A lysine projected from one of the target's helices, with a tyrosine a turn away and a pair of arginines close by. This positively charged patch belonged to a bacterial helix-turn-helix DNA-binding protein of the XRE family, and the binder set against it was a nanobody. All structures and effects described here were computed, and none came from a binding measurement.

Target sequence: MNNVNLEKRLGAKIAYLRKTKRYSQEKLAEKSDISLVYIGDIERGDANPTLDKLKALANALEVEVMELFDFSF

Starting nanobody: QVQLVESGGGLVQPGGSLRLSCAASRSISSFNDVGWYRQAPGKERESVASHYSNGVTLYADSVKGRFTISRDNAKNTVYLQMNSLKPEDTAVYYCTTWDDRRGEDSWGQGTQVTVSS

Predicted starting complex, target first:
Amino acid sequence: MNNVNLEKRLGAKIAYLRKTKRYSQEKLAEKSDISLVYIGDIERGDANPTLDKLKALANALEVEVMELFDFSF
Amino acid sequence: QVQLVESGGGLVQPGGSLRLSCAASRSISSFNDVGWYRQAPGKERESVASHYSNGVTLYADSVKGRFTISRDNAKNTVYLQMNSLKPEDTAVYYCTTWDDRRGEDSWGQGTQVTVSS
């Protein structure tokens, strides 16, 4: 069964990686220089972030950008 | 604040199945994700499966295709269906919830799963 799109999968992976760092969404927003509201939108799958935003998120989470698209643990 | 109670663990032979349940003391629809961790003796806790409020599920590679997480918001319950169990699945399984805004989690006390011939 596949009822989720790429944006939702990306959002869930970002939330997982953030959880492993023990970051609140506010902390991730601070480290990535992305607004808290937009972090929430990204994690819900309600945003289409740019490559620059993805690079900022990857850097803040200390992973490569490609890991953001590895939808597993 | 939320209390989580796991059940459904036990002793099962390799290749068998178990269904774990986790009852929550309040609505699980208010949490960004719910999931299962496990810890085997002498090993670190590891994520097994998570179900996010946006509908996505994520699994550890070691359990993909064998385990299925689900939630029933009306019953305030999270499930883990475990099929094709192997001895290396032997562990205490913990139900967890996570509050993304606060960066806080809640855990149950765990339920033992033993896969042994």
């Amino acid at each position: 069964m596949n009822n989720v799109n790429l944006e939702k999968r990306l959002g869930a992976k970002i939330a997982y990686l953030r959880k492993t760092k023990r970051y609140s969404q506010e902390k991730l927003a601070e480290k990535s220089d992305i607004s808290l509201v937009y972090i929430g939108d990204i994690e819900r799958g309600d945003a289409n972030p740019t490559l620059d935003k993805l690079k900022a998120l990857a850097n803040a989470l200390e992973v490569e950008v490609m890991e953001l698209f590895d939808f597993s643990f | 604040q939320v209390q989580l109670v796991e059940s459904g663990g036990g002793l099962v032979q390799p290749g068998g199945s178990l269904r774990l349940s986790c009852a929550a003391s309040r609505s699980i629809s208010s949490f960004n994700d719910v999931g299962w961790y496990r810890q085997a003796p002498g090993k670190e806790r590891e994520s097994v499966a998570s179900h996010y409020s946006n509908g996505v599920t994520l699994y550890a590679d070691s359990v993909k295709g064998r385990f299925t997480i689900s939630r029933d918001n009306a019953k305030n319950t999270v499930y883990l269906q475990m099929n094709s169990l192997k001895p290396e699945d032997t562990a205490v399984y913990y139900c967890t919830t996570w509050d993304d805004r606060r960066g806080e989690d809640s855990w149950g006390q765990g339920t033992q799963v033993t896969v042994s011939s």

Residues were numbered sequentially along each chain, without an antibody numbering scheme. In the starting model, that lysine, target K19, formed a salt bridge with binder D33 in CDR1. From CDR3, W98 lay against target K19 and R22, while D100 and D105 paired with target R18 and R22, respectively. CDR2 covered the helix around target A12 and reached the terminal F73. This design served as the current lead until a variant outranked it.

The first variant combined Y to R at position 52, G to Y at position 55 and D to F at position 105, and it ranked far lower. Binder Y52 had rested on target A12, G55 had grazed target V4, and D105 had formed its salt bridge. The variant could not be placed with confidence, so its new contacts were unknown. Adding a positive charge and removing a negative one plausibly suited this basic surface poorly.

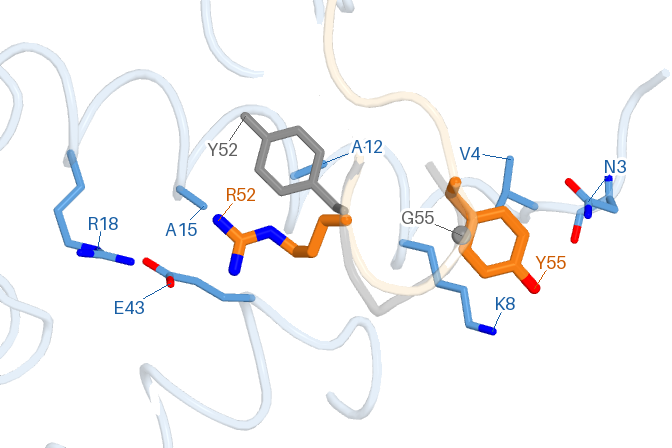
Y to R at position 52 and G to Y at position 55, laid onto the earlier design's pose near target V4, K8, A12 and A15, with old side chains gray, new ones orange and target residues blue. The close-ups each come from a single predicted structure, whose polar contacts are dashed; the text counts only contacts that most of the models share.

With L to Y at position 58 and W to Y at position 98, predicted affinity fell sharply. Binder L58 had fitted among target A12, F71 and F73, and W98 had covered target K19 and R22. No reliable pose emerged. Tyrosine was bulkier than the leucine and smaller than the tryptophan, and either mismatch might have mattered.

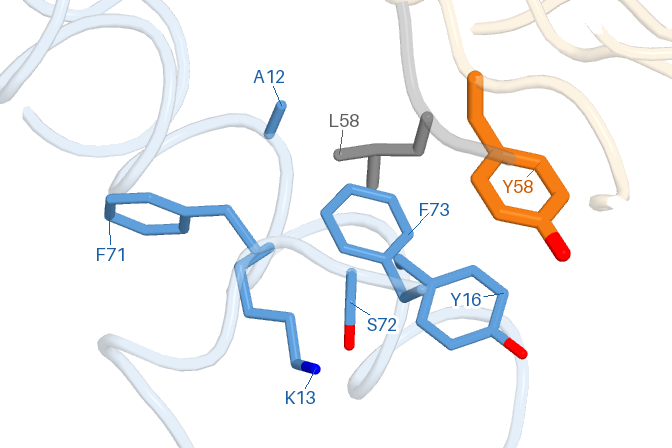
L to Y at position 58, with target A12, K13, Y16, F71 and F73.

Next came Y to N at position 52, G to N at position 55 and R to Q at position 101, which together ranked lower. Binder G55 and R101 had only brushed the target, whereas Y52 had packed on target A12. Losing that ring was one possible cause, although the pose was too uncertain to confirm it.

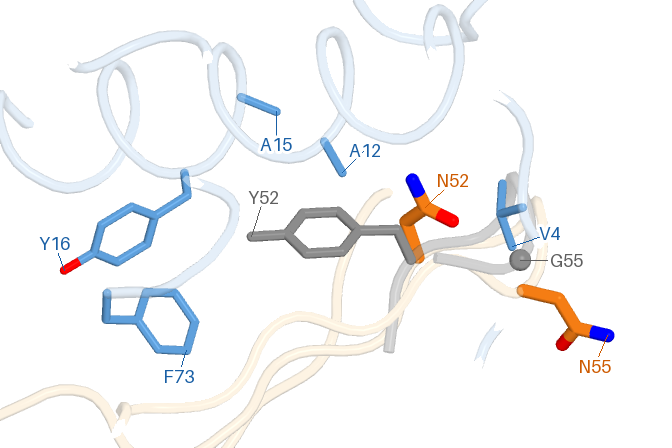
Y to N at position 52 and G to N at position 55, with target V4, A12, A15 and Y16.

A variant carrying S to K at position 50, Y to F at position 52 and L to Q at position 58 was predicted to bind much worse. It too lacked a dependable pose. Binder S50 had sat at the edge of target K19 and F73, so a lysine there risked repulsion. Glutamine at 58 also put a polar amide where leucine had met the target's phenylalanines. The effect of F52 could not be separated from these.

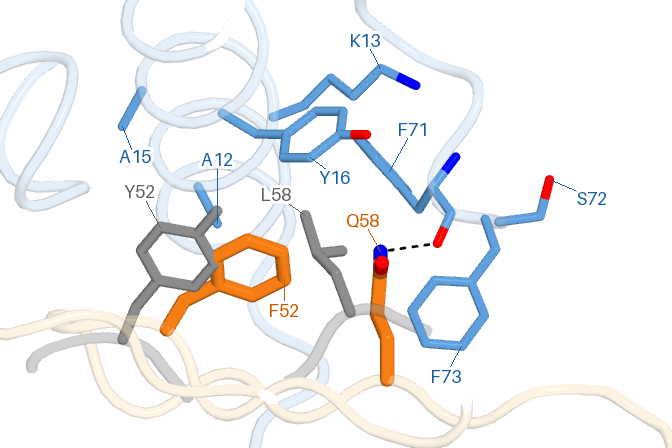
L to Q at position 58 and Y to F at position 52, with target A12, A15, Y16, F71 and F73.

Pairing L to Y at position 58 with E to S at position 104 lowered predicted affinity. Binder E104 had made no lasting contact with the target, and the new complex was not confidently modelled. Two losing variants now shared Y58, which suggested that the hollow beside target F71 and F73 preferred leucine.

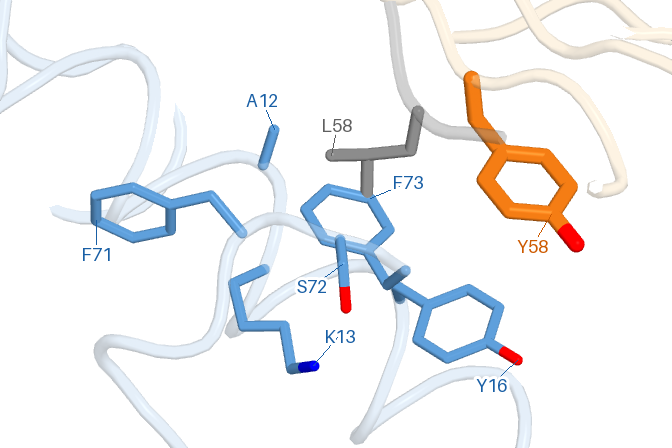
L to Y at position 58, with target A12, Y16, F71, S72 and F73.

The edits S to Q at position 50, Y to F at position 52 and Y to H at position 59 were predicted to strengthen binding greatly. Where serine had hardly reached the target, binder Q50 packed on target Y16 and F73 and hydrogen-bonded to K19. Glutamine offered both the length to span the gap and an amide oxygen to accept a bond from lysine. Binder F52 touched target A15 and Y16 as well as A12, while H59 lost the backbone hydrogen bond that Y59 had made with target F73.

Elsewhere, binder D33 gained packing on target K19, and S47 on target Y16. Q50 was an appealing explanation for the gain, but no variant isolated it. All three edits passed into the current lead.

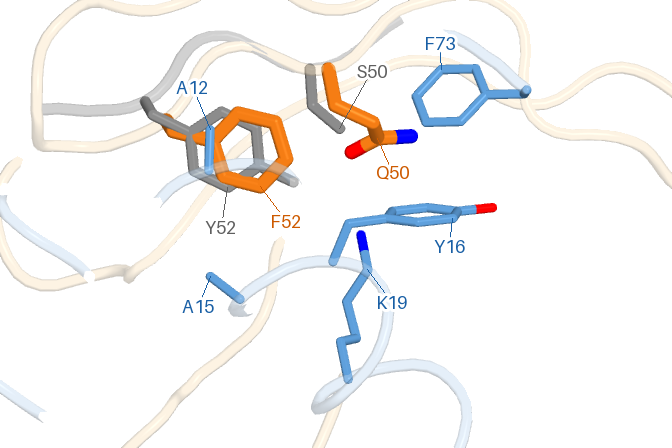
Y to F at position 52 and S to Q at position 50, with target A12, A15, Y16, K19 and F73.

On that background, F to Y at position 52 and W to Y at position 98 raised predicted affinity by another large step. The restored binder Y52 packed on target A12 and A15 but gave up Y16. Binder Y98 kept the tryptophan's contacts with target K19 and R22 and added hydrogen bonds to the backbone of R22 and Y23. A ring tipped with a hydroxyl seemed well suited to lying along long side chains while reaching the loop beyond them.

Framework residue Y37 of the binder also gained a hydrogen bond to target K19, and binder N54 moved its backbone contact from target E43 to R44. Y98 had earlier failed alongside Y58, a reminder that a losing combination can contain a usable edit. This variant became the current lead, differing from the start by Q50, H59 and Y98.

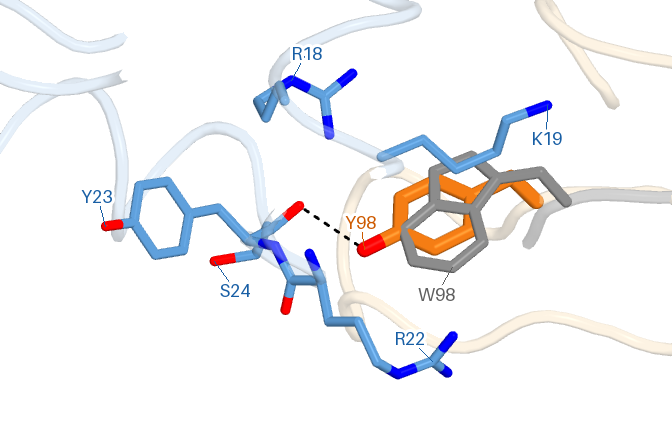
W to Y at position 98, with target R18, K19, R22, Y23 and S24.

Changing D to E at position 33 and L to Y at position 58 gave a far lower rank. In the current lead, binder D33 held target K19, and L58 nestled among target K13, Y16, F71 and F73. The variant had no trustworthy pose. Glutamate preserved the charge but may have been too long, and Y58 had again appeared in a losing design.

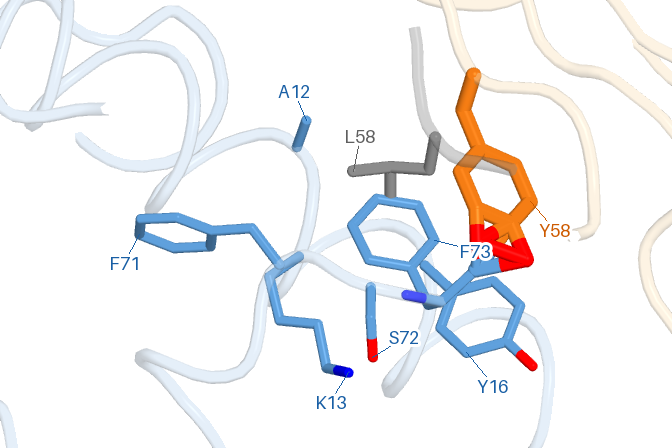
L to Y at position 58, with target K13, Y16, F71 and F73.

Predicted affinity was much lower with Y to E at position 52 and H to I at position 59. Binder E52 kept contact with target A12 and formed a salt bridge with K19, but lost A15. Meanwhile, binder Y37 lost its bond to that lysine and D33 its packing on it. In the current lead, H59 had shared a backbone hydrogen bond with target F73, which I59 only skimmed. The new salt bridge apparently did not repay these losses.

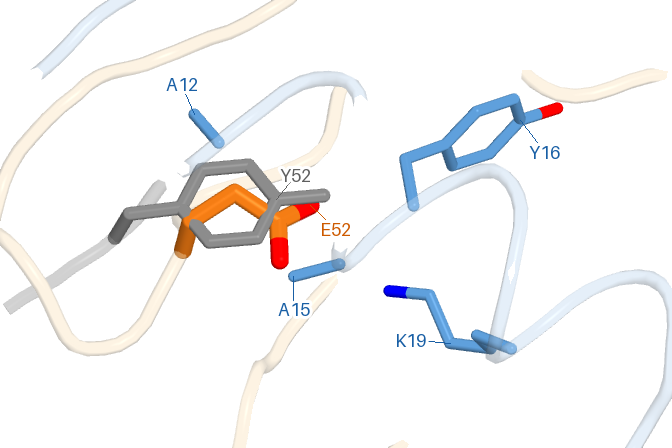
Y to E at position 52, with target A12, A15, Y16 and K19.

Another variant brought together Y to W at position 52, V to Y at position 56 and Y to E at position 98, and was predicted to weaken binding severely. No convincing placement was found. Binder Y52 and V56 had both met target A12, so enlarging both may have crowded the helix. E98 matched the charge of target K19 and R22 in a complementary way, but lacked the ring that had covered them.

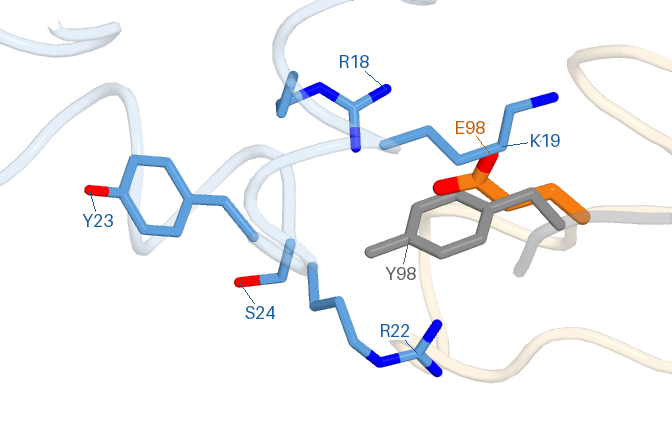
Y to E at position 98, laid onto the earlier design's pose near target K19, R22 and Y23.

With V to A at position 56 and G to I at position 103, the design ranked lower. Binder A56 still touched target K8 and R9 but no longer reached A12. Binder I103 packed on target R22 and hydrogen-bonded to it through its own backbone, where glycine had made only glancing contact. However, the bond from binder Y37 to target K19 disappeared, as did the packing of binder S47 on target Y16. Contact gained at the rim seemed not to offset loosening at the centre.

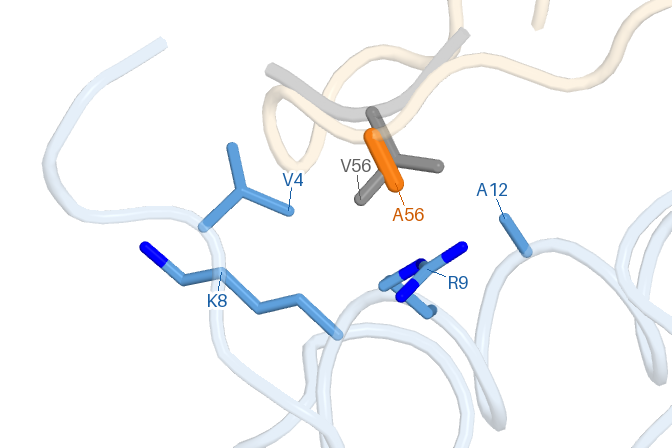
V to A at position 56, with target V4, K8, R9 and A12.

The combination of Y to W at position 52, V to T at position 56 and L to T at position 58 was predicted to bind far worse. These binder positions had formed a largely nonpolar strip running from target K8 and A12 to F73. The threonines introduced hydroxyls into it and shortened the side chain at 58. That may have spoiled the packing, but the pose was too doubtful to tell.

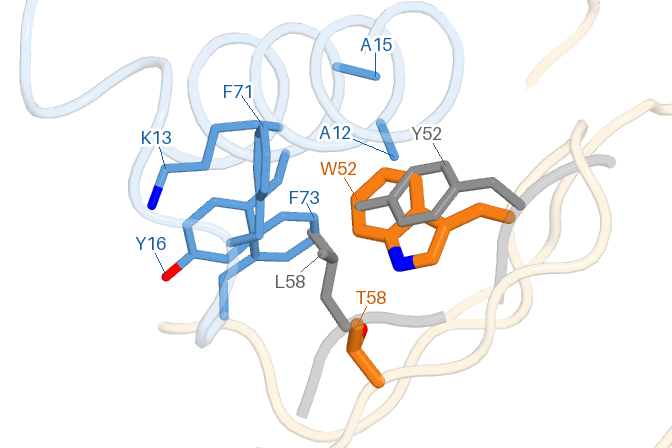
L to T at position 58 and Y to W at position 52, with target A12, A15, Y16, F71 and F73.

After N to L at position 32 and G to R at position 103, predicted affinity fell. Both positions had been marginal, and both gained contact: binder L32 with target A15, and R103 with target R22, Y23 and S24. Yet binder Y37 lost its bond to target K19, and S47 and Q50 came away from target Y16, which Y52 now touched. As with I103, a fuller rim coincided with a rearranged centre.

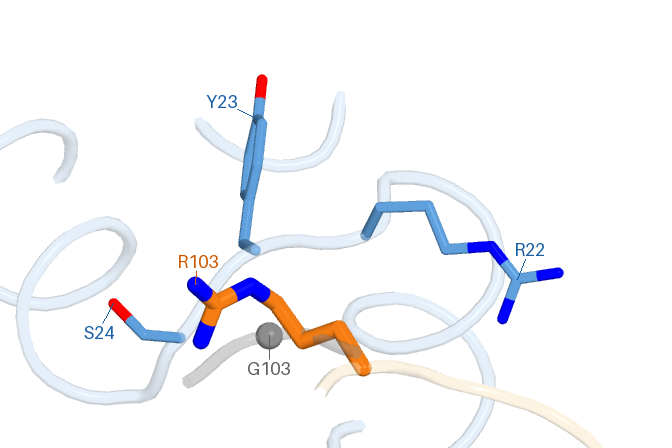
G to R at position 103, with target R22, Y23 and S24.

A variant with Q to N at position 50, Y to M at position 52 and L to V at position 58 ranked much lower. Binder N50, one carbon shorter than glutamine, scarcely reached target K19 and lost Y16 and F73. Binder M52 retained only target A12, and V58 only target F73. Chemically conservative edits had thinned the interface, which suggested that reach mattered as much as character.

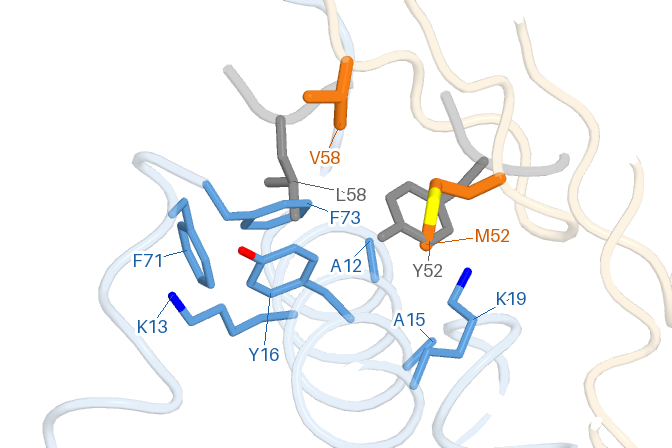
L to V at position 58 and Y to M at position 52, with target A12, A15, Y16, F71 and F73.

Predicted affinity dropped steeply with D to Y at position 33, N to Y at position 54 and R to L at position 101. The edits removed the acid that had paired with target K19 and replaced the small asparagine that had bonded to the backbone of target K8 and R44. Binder R101 had merely grazed target S24. The first two edits were therefore the likelier causes, though no firm pose was available to check.

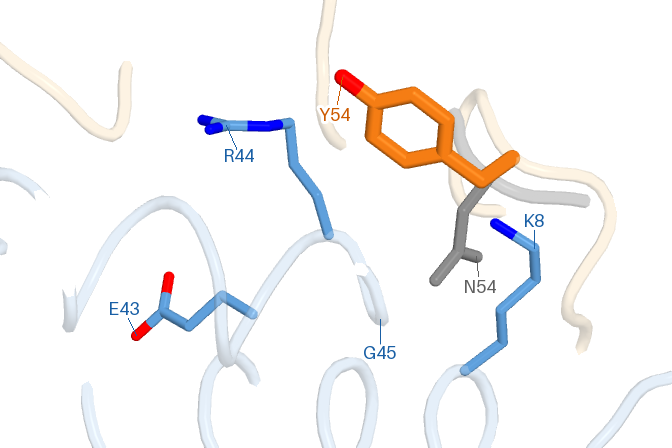
N to Y at position 54, with target K8, E43, R44 and G45.

Changing Y to A at position 52 and Y to K at position 98 was predicted to weaken binding greatly. Binder A52 touched target A12 but not A15. Binder K98 lay against target K19, a like charge, and lost both the packing on R22 and the backbone bonds to the loop. Binder Y37 and Q50 also lost their hydrogen bonds to target K19, so removing the two rings appeared to unsettle the network around it.

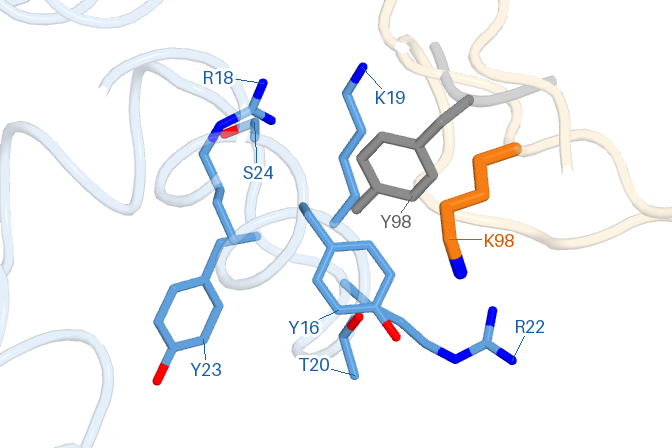
Y to K at position 98, with target R18, K19, R22 and Y23.

The best design overall was thus the current lead, carrying S to Q at position 50, Y to H at position 59 and W to Y at position 98. It ranked far higher than the start, and its interface was predicted with confidence.

Final nanobody: QVQLVESGGGLVQPGGSLRLSCAASRSISSFNDVGWYRQAPGKERESVAQHYSNGVTLHADSVKGRFTISRDNAKNTVYLQMNSLKPEDTAVYYCTTYDDRRGEDSWGQGTQVTVSS

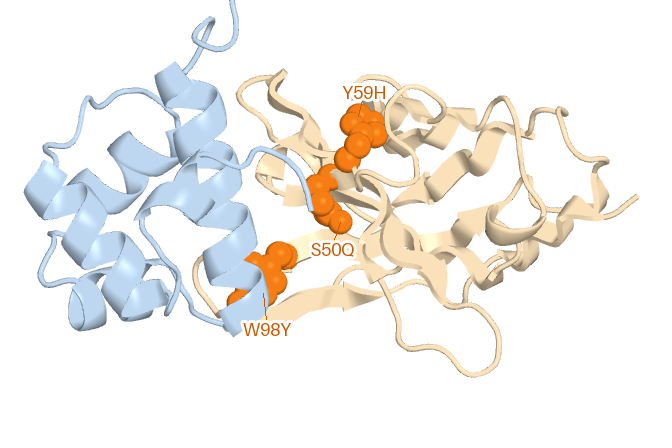
The whole final complex, with the target pale blue, the binder pale orange and the side chains that differ from the start as orange spheres.

The predictions favored a binder that surrounded target K19 with an aspartate at 33, hydrogen-bonding partners in Y37 and Q50, and a tyrosine at 98 that also reached the backbone of target R22 and Y23. Along the helix and terminal phenylalanines, they favored close packing from tyrosine or phenylalanine at binder position 52, valine at 56 and leucine at 58, with N54 bonding to the target backbone. Binder D100 and D105 supplied acids for target R18 and R22, while H59 and D61 held the target's tail.

Because every variant combined edits, these preferences remained inferences. The changes to avoid were those seen in lower-ranked designs: added positive charge near target K19 and R22, bulkier, shorter or polar replacements for binder L58, small, flexible or oversized residues at 52, and extra contacts at the rim that came at the expense of the network around target K19.